# Shaping a minibinder against a chemotaxis protein methyltransferase

A lysine in one loop of the target, a gammaproteobacterial chemotaxis protein methyltransferase, meets three consecutive residues of a 90-residue minibinder.

Target sequence: MTTSTLRSSNYTALQPLADTEFNFFRQWLFQNSGITLNDSKKSLVSGRLSKRIAKLGLGSFSAYLKIIRSGDKEEAQVLLNILTTNETYFFREHKHFEFMQSVILPDLKQAGKVSVWSAAASTGEEAYTVALIMADAFGLHGPWSVTGTDINTEVLSIGQRAIYPIEASVKIPESYRKKYCLKGKGKDQGLFRICGELRKQVNFTQHNLMQPYAGTERFNLVFLRNVLIYFDLEEKKEILRHVMNSMTPGGWLLVGHSESITGYSERIKQYQPGCYRLIS

Starting binder: MDFEELKELIIEDFGNVEPNEFQSFGGENLQIRAYRSFDGKIRYEISFKKGKESFEKELDTDSIDEFLDFLEDVFISDEEFDKILSYFEN

A model of the two together, with the target as the first chain:
Amino acid sequence: MTTSTLRSSNYTALQPLADTEFNFFRQWLFQNSGITLNDSKKSLVSGRLSKRIAKLGLGSFSAYLKIIRSGDKEEAQVLLNILTTNETYFFREHKHFEFMQSVILPDLKQAGKVSVWSAAASTGEEAYTVALIMADAFGLHGPWSVTGTDINTEVLSIGQRAIYPIEASVKIPESYRKKYCLKGKGKDQGLFRICGELRKQVNFTQHNLMQPYAGTERFNLVFLRNVLIYFDLEEKKEILRHVMNSMTPGGWLLVGHSESITGYSERIKQYQPGCYRLIS
Amino acid sequence: MDFEELKELIIEDFGNVEPNEFQSFGGENLQIRAYRSFDGKIRYEISFKKGKESFEKELDTDSIDEFLDFLEDVFISDEEFDKILSYFEN
């Protein structure tokens, strides 16, 4: 058993994560993502990195730190994925989707093509929740698309495959499940998948929110939900500026229910809590 | 296992995917998937990691014969491809 061999080689010798080591990873994450780790996150970082250190057969956090400092780009991406993994689920904060159906989509009906950005898409549940609603309103082959982005490449590959535990489907309305989901068979029993026609309307690509969006598409609707909580105020403002620059005039911007961007820019106007419009 | 044996396993496993189902074949480093689309056609996909390089290829077709021909072209015989094919046996 390969995992037990790795654990036995270094498992009991690992010293606790030192403050200097934690500060290295904190500074590194900020430089590479803009994300701020406060001191309360030390045990989280320690736990996540300990698993990676054991897998690599290393004896210390300092040994791992040296690999990252050496400029190993492949391991740097692994570190970024480890430090940015966060869970989500289908129809998270469902009131946003009710608002989308009752207010946003009627407002956007005259836009021709409707382009939506799931700006911290994670494993893709948000992006596919949007796609389910768009397909039901405009048809599977309608003039719409969803772009899902994240800095974490591991979660994006999960989103692209769109295979989830059947328990995650409970949040999806039954009518949508019947129309747009496939049941796993054989070794895939206990899994479901978003159907291929819907998946073709959703694209996933890596993006760091601290950078301008690299694509040329302008978005009618942006979900920037449950991600701003990881950034300090100046980084939040920079992210918002980049997001606004990628939006159509009159476009909609949604943030998570515990987040607010009220007063961050004269270019946006609050429509209701968590729901904003780009006015310039 | 040789490539003809792989073709026979794929035909056996994917020939009759039921409506609203999907099915995968293979393991961690090589997965082949089939699903039935709403128009009643079966669609075929492949993803795999080859040697030290990793890549993902997807063929979107409704013909199992076309899919098998694509696999044959991708898995042109050489020593590395034979090693990859043997992975399907376990």

That lysine is K185, and its partners are E21, F22 and Q23 on the binder's first strand. Each design below mutates the parent sequence, meaning the best binder so far. All structures and outcomes are computational estimates, and none has been measured.

## Design 1

Problem: Is F3Y/F22W worth making?

Solution: Probably not; binding is predicted to fall. Binder F22 nestles among target I163, L182, L191, F192 and their neighbours, while its backbone hydrogen-bonds to target K183 and K185. The variant cannot be placed reliably. Tryptophan may be too bulky, although F3Y, at a helix position without lasting target contact, could contribute.

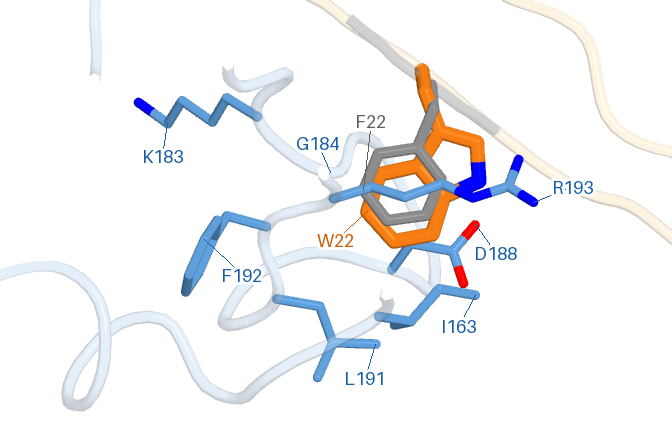
F22W near target I163, F192 and R193, with the old side chain gray, the new one orange and target residues blue. Each close-up shows one of several predicted models, with close polar atoms joined by dashes; some don't hold up in repeat predictions, and the text doesn't count them.

## Design 2

Problem: If E21K is the only difference from the parent sequence, does binding stay the same?

Solution: No, it is expected to decrease. Binder E21 forms a salt bridge with target K185, and with lysine no dependable binding mode emerges. Repulsion between positive charges is a plausible cause.

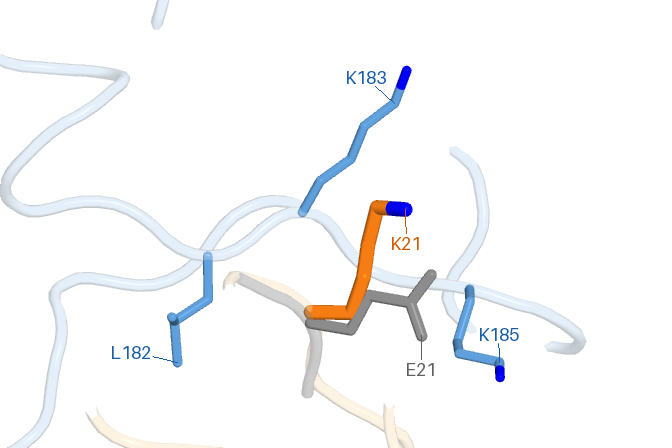
E21K beside target L182, K183 and K185.

## Design 3

Problem: Does F22D/S37M damage the interface?

Solution: Yes, predicted binding suffers, and the binder's placement becomes uncertain. Aspartate probably fits poorly among the hydrophobic groups surrounding binder F22. Binder S37, on the second strand, only grazes target E197, but its mutation is not tested separately.

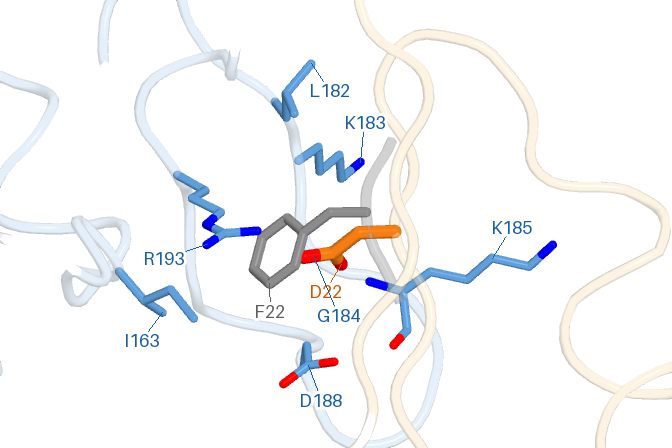
F22D, overlaid on the parent's pose, among target I163, L182 and D188.

## Design 4

Problem: Is the S24Y variant worse at binding than the parent sequence?

Solution: Yes, it is predicted to be worse. Binder S24, on the first strand, hydrogen-bonds to target D188 through both backbone and side chain. The variant finds no convincing fit, perhaps because tyrosine cannot reproduce serine's short reach.

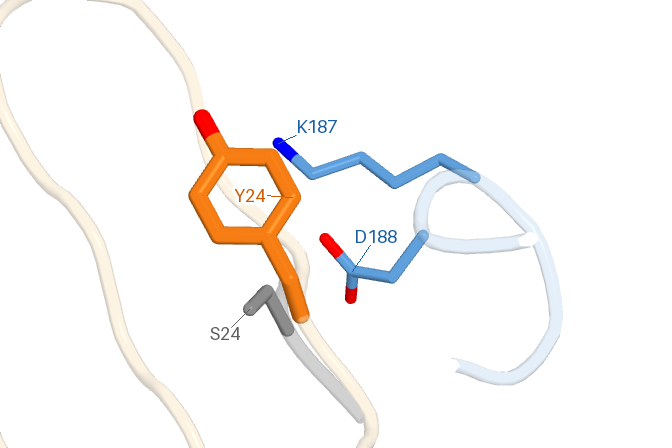
S24Y, overlaid on the parent's pose, beside target K187 and D188.

## Design 5

Problem: In the model, does E21H/F38R tighten or loosen the complex?

Solution: Neither; modelled binding is about the same, and the parent sequence stays. Binder H21 rests against target K183 and K185 in place of the salt bridge. Binder loop residue F38 lies against target L140, K179, Y180 and C195, whereas R38 only brushes that area. Neither original side chain seems indispensable, unless the mutations offset each other.

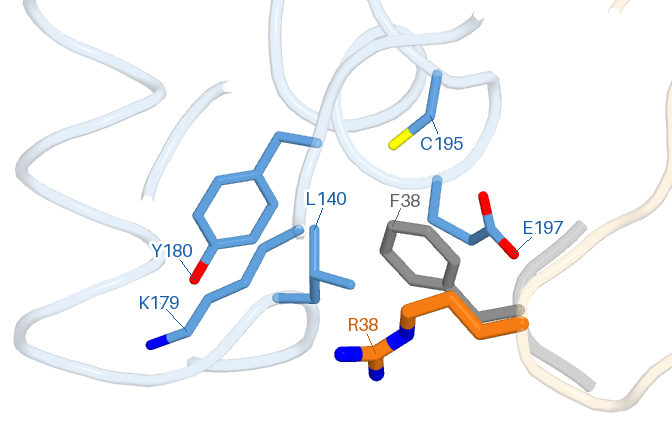
F38R near target L140, K179, Y180, C195 and E197.

## Design 6

Problem: Is S54P/F75I deleterious to binding?

Solution: No, it is predicted to be advantageous, and both mutations are carried forward. Neither loop position previously holds a lasting target contact. Binder P54 now leans on target T153, while binder I75 remains unengaged. Proline may steady its loop, but the credit belongs to the pair.

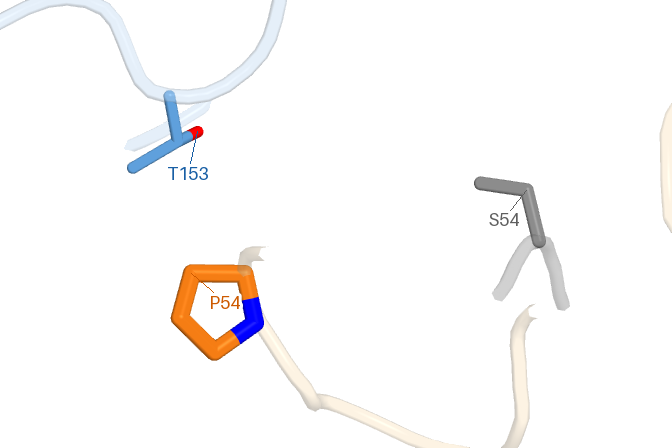
S54P beside target T153, with the old binder overlaid on the new pose.

## Design 7

Problem: Is N20G worth adding?

Solution: Probably, yes. A large gain in binding is predicted, and G20 joins the parent sequence. This loop position keeps its backbone hydrogen bond with target K183. Binder N16 gains one to target K185, and binder F38 reaches target C181 and L182 while losing its bond to target E197. Glycine may allow a backbone conformation that seats the adjoining strand better.

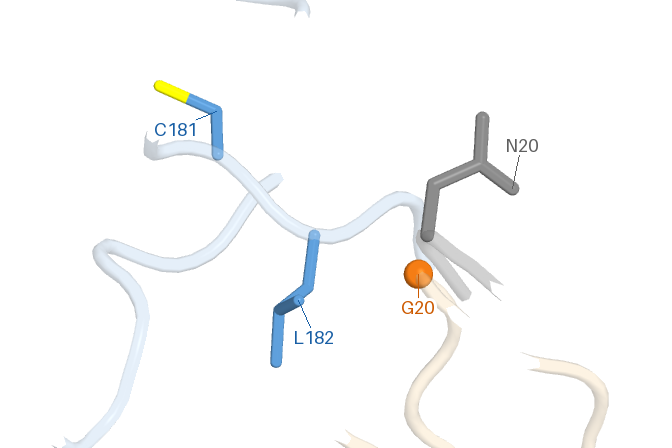
N20G near target C181 and L182.

## Design 8

Problem: With F22L/F55Y as the only changes, does binding remain the same?

Solution: No, it is predicted to drop sharply, with no trustworthy arrangement of the complex. Leucine removes the aromatic ring of binder F22, a likely cost. Binder loop residue F55 bonds to target S157 through its backbone, which tyrosine could in principle preserve, but this pair cannot separate the effects.

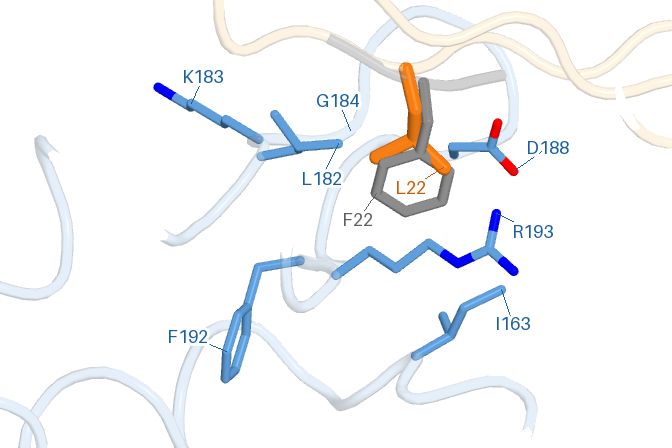
F22L among target I163, L182, F192 and R193.

## Design 9

Problem: Does F22H/F38L harm the interface?

Solution: Yes, computed binding suffers badly, and the variant cannot be positioned with confidence. Histidine is smaller and more polar than binder F22, probably a poor match for its surroundings. Replacing binder F38, which touches target K179, C181 and L182, may add to the loss.

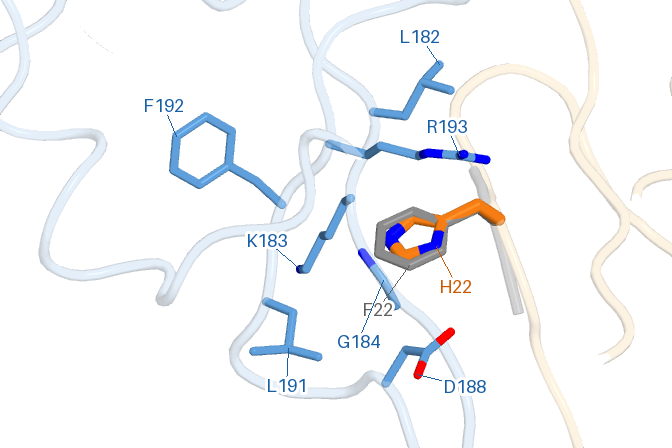
F22H among target L182, L191, F192 and R193.

## Design 10

Problem: Does F22L alone bind less well than the parent sequence?

Solution: Yes, it is predicted to be far worse, again without a reliable fit. F55Y is therefore unnecessary for a large loss. Hydrophobicity alone seems insufficient at binder position 22: branched leucine presumably cannot fill the space as a flat ring does.

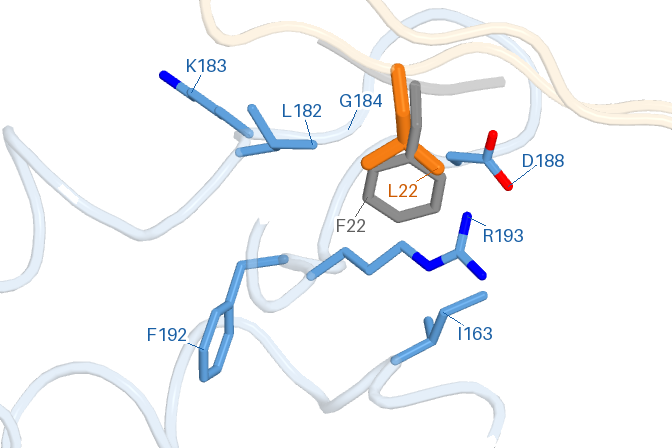
F22L near target I163, K183, G184 and F192.

## Design 11

Problem: Does K52N/P54N tighten or loosen the modelled complex?

Solution: Neither; predicted binding is roughly unchanged, so the parent sequence stays. Binder K52 forms salt bridges with target D72 and E75 but sits near positively charged target R52; its replacement merely skims target E74. Binder N54 trades some of proline's packing for hydrogen bonds to target T153. Gains and losses may cancel.

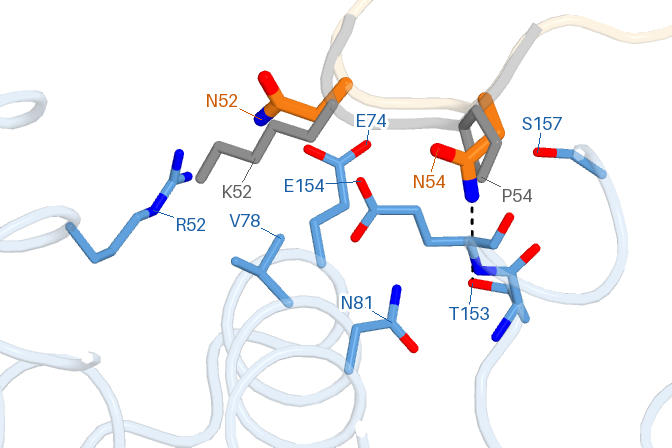
K52N/P54N near target R52, E74, T153 and E154.

## Design 12

Problem: Is F22A/Y35A deleterious?

Solution: Yes, severely so in the prediction, which yields no credible binding mode. Alanine strips away both the extensively packed ring of binder F22 and that of binder Y35, which meets target L182 from the second strand. Lost packing probably explains this, though Y35A's share is unknown.

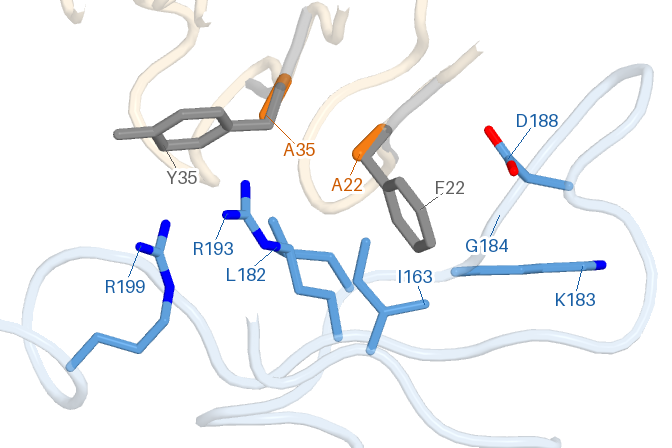
F22A/Y35A, overlaid on the parent's pose, near target I163, L182 and R193.

## Design 13

Problem: Would E21R be worthwhile?

Solution: Probably not; binding is predicted to fall steeply. The salt bridge to target K185 disappears, and binder R21 lies against like-charged target K183. Since lysine also fares poorly here, while histidine is tolerated alongside F38R, added positive charge seems more costly than the missing bridge.

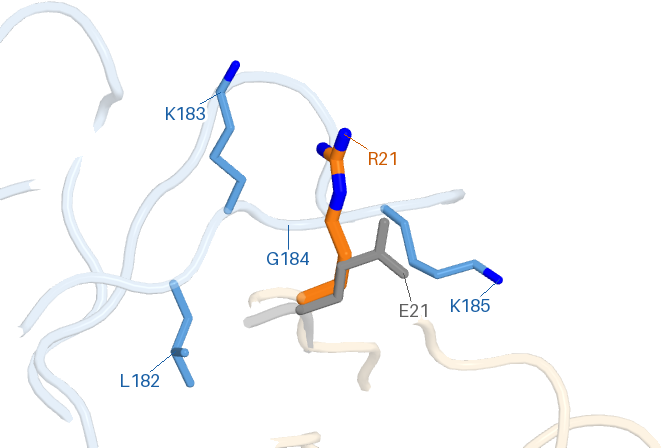
E21R beside target K183 and K185.

## Design 14

Problem: If R33S/K52E is the only difference, does binding stay level?

Solution: No, it is predicted to increase greatly, and both mutations enter the parent sequence. On the second strand, binder R33 sits close to target R161 and R193, whereas S33 hydrogen-bonds to the latter. Binder E52 gives up lysine's salt bridges and its like-charge encounter with target R52, settling against target E74, Q77 and V78 with a backbone bond to target T153.

The binder also shifts, bringing its S24 and Q31 into contact with target R161. Relief of repulsion is a reasonable explanation, though neither mutation is tested alone.

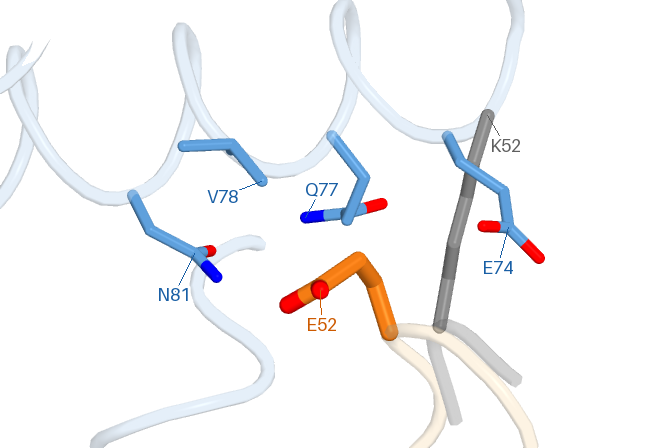
K52E near target E74, Q77, V78 and N81, with the old binder overlaid on the new pose.

## Design 15

Problem: Does F25L damage the interface?

Solution: Yes, binding is expected to suffer. Binder F25, on the first strand, has only a glancing contact with target R161, which leucine does not sustain. Hydrogen bonds from binder S24 to target R161 and binder Y87 to target D188 also vanish, suggesting that the ring helps indirectly.

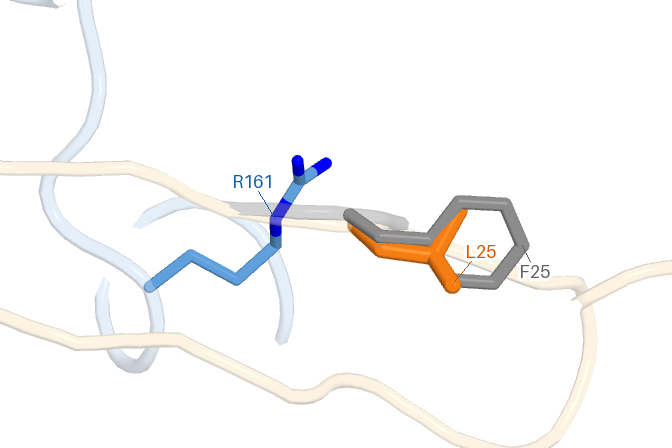
F25L near target R161.

## Design 16

Problem: Is P54V/K57E a poorer binder than the parent sequence?

Solution: Yes, far poorer by prediction. Binder V54 keeps proline's contact with target T153 but loses target L156. On the fourth strand, binder E57 removes a like-charge pairing with target R199, yet only brushes target Q160. Binder F38 also loses contacts with target L140, C195 and E197. Disturbed packing may outweigh the charge relief, with neither mutation individually implicated.

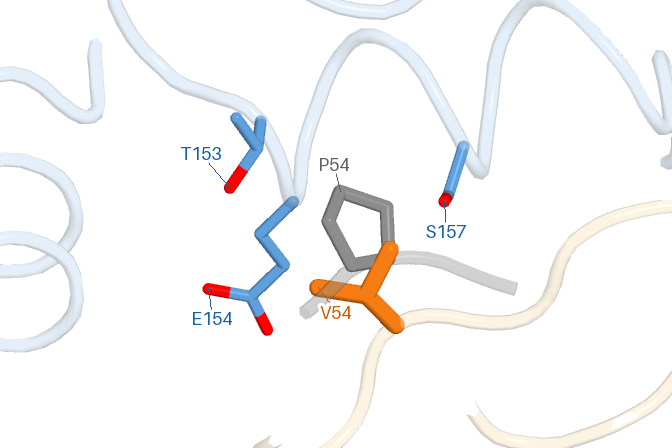
P54V near target T153, E154 and S157, with the old binder overlaid on the new pose.

## Design 17

Problem: Is S24T deleterious to binding?

Solution: Yes, it is computed to be strongly deleterious. Binder T24 retains the backbone bond to target D188 but loses serine's hydrogen bond to target R161, and binder F38 again sheds contacts. As with tyrosine, extra bulk may be the trouble, even a single methyl group.

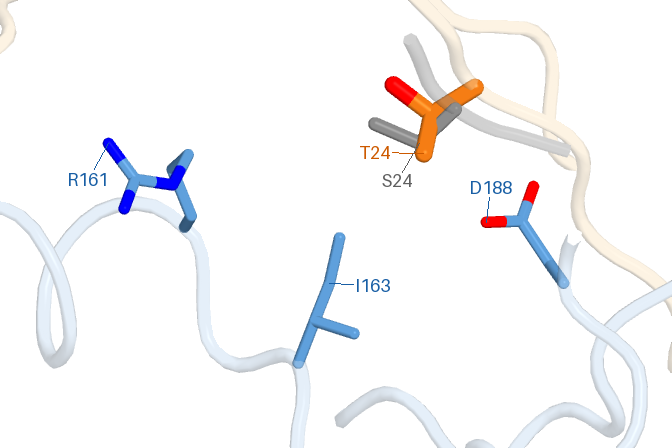
S24T near target R161, I163 and D188.

## What this target wants

Design 14 is the best overall, carrying N20G/R33S/K52E/S54P/F75I. It is predicted to bind far better than the starting binder, with a confidently modelled interface.

Final binder: MDFEELKELIIEDFGNVEPGEFQSFGGENLQISAYRSFDGKIRYEISFKKGEEPFEKELDTDSIDEFLDFLEDVIISDEEFDKILSYFEN

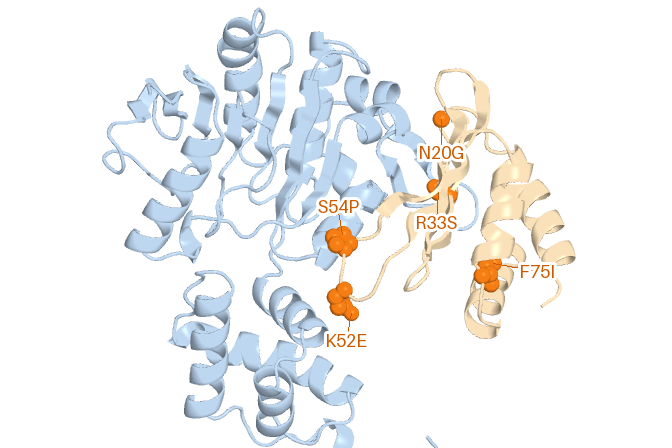
The final complex, with the target pale blue, the binder pale orange and side chains that differ from the start as orange spheres.

The predictions favor an interface built around the binder's first strand: phenylalanine at 22 for packing, with its backbone paired to target K183 and K185, and a small serine at 24 between target R161 and D188. Glycine at 20 and phenylalanine at 25 appear to support this arrangement.

Around that core, binder Y35 and F38 supply aromatic packing, and binder E45 forms salt bridges with target R193 and R199. Small, polar S33, acidic E52 and rigid P54 are also favored in the binder, although their evidence comes from paired mutations.

The predictions argue against replacing binder F22, enlarging position 24 or putting positive charge at 21, and possibly at 33, where the binder faces the target's lysines and arginines.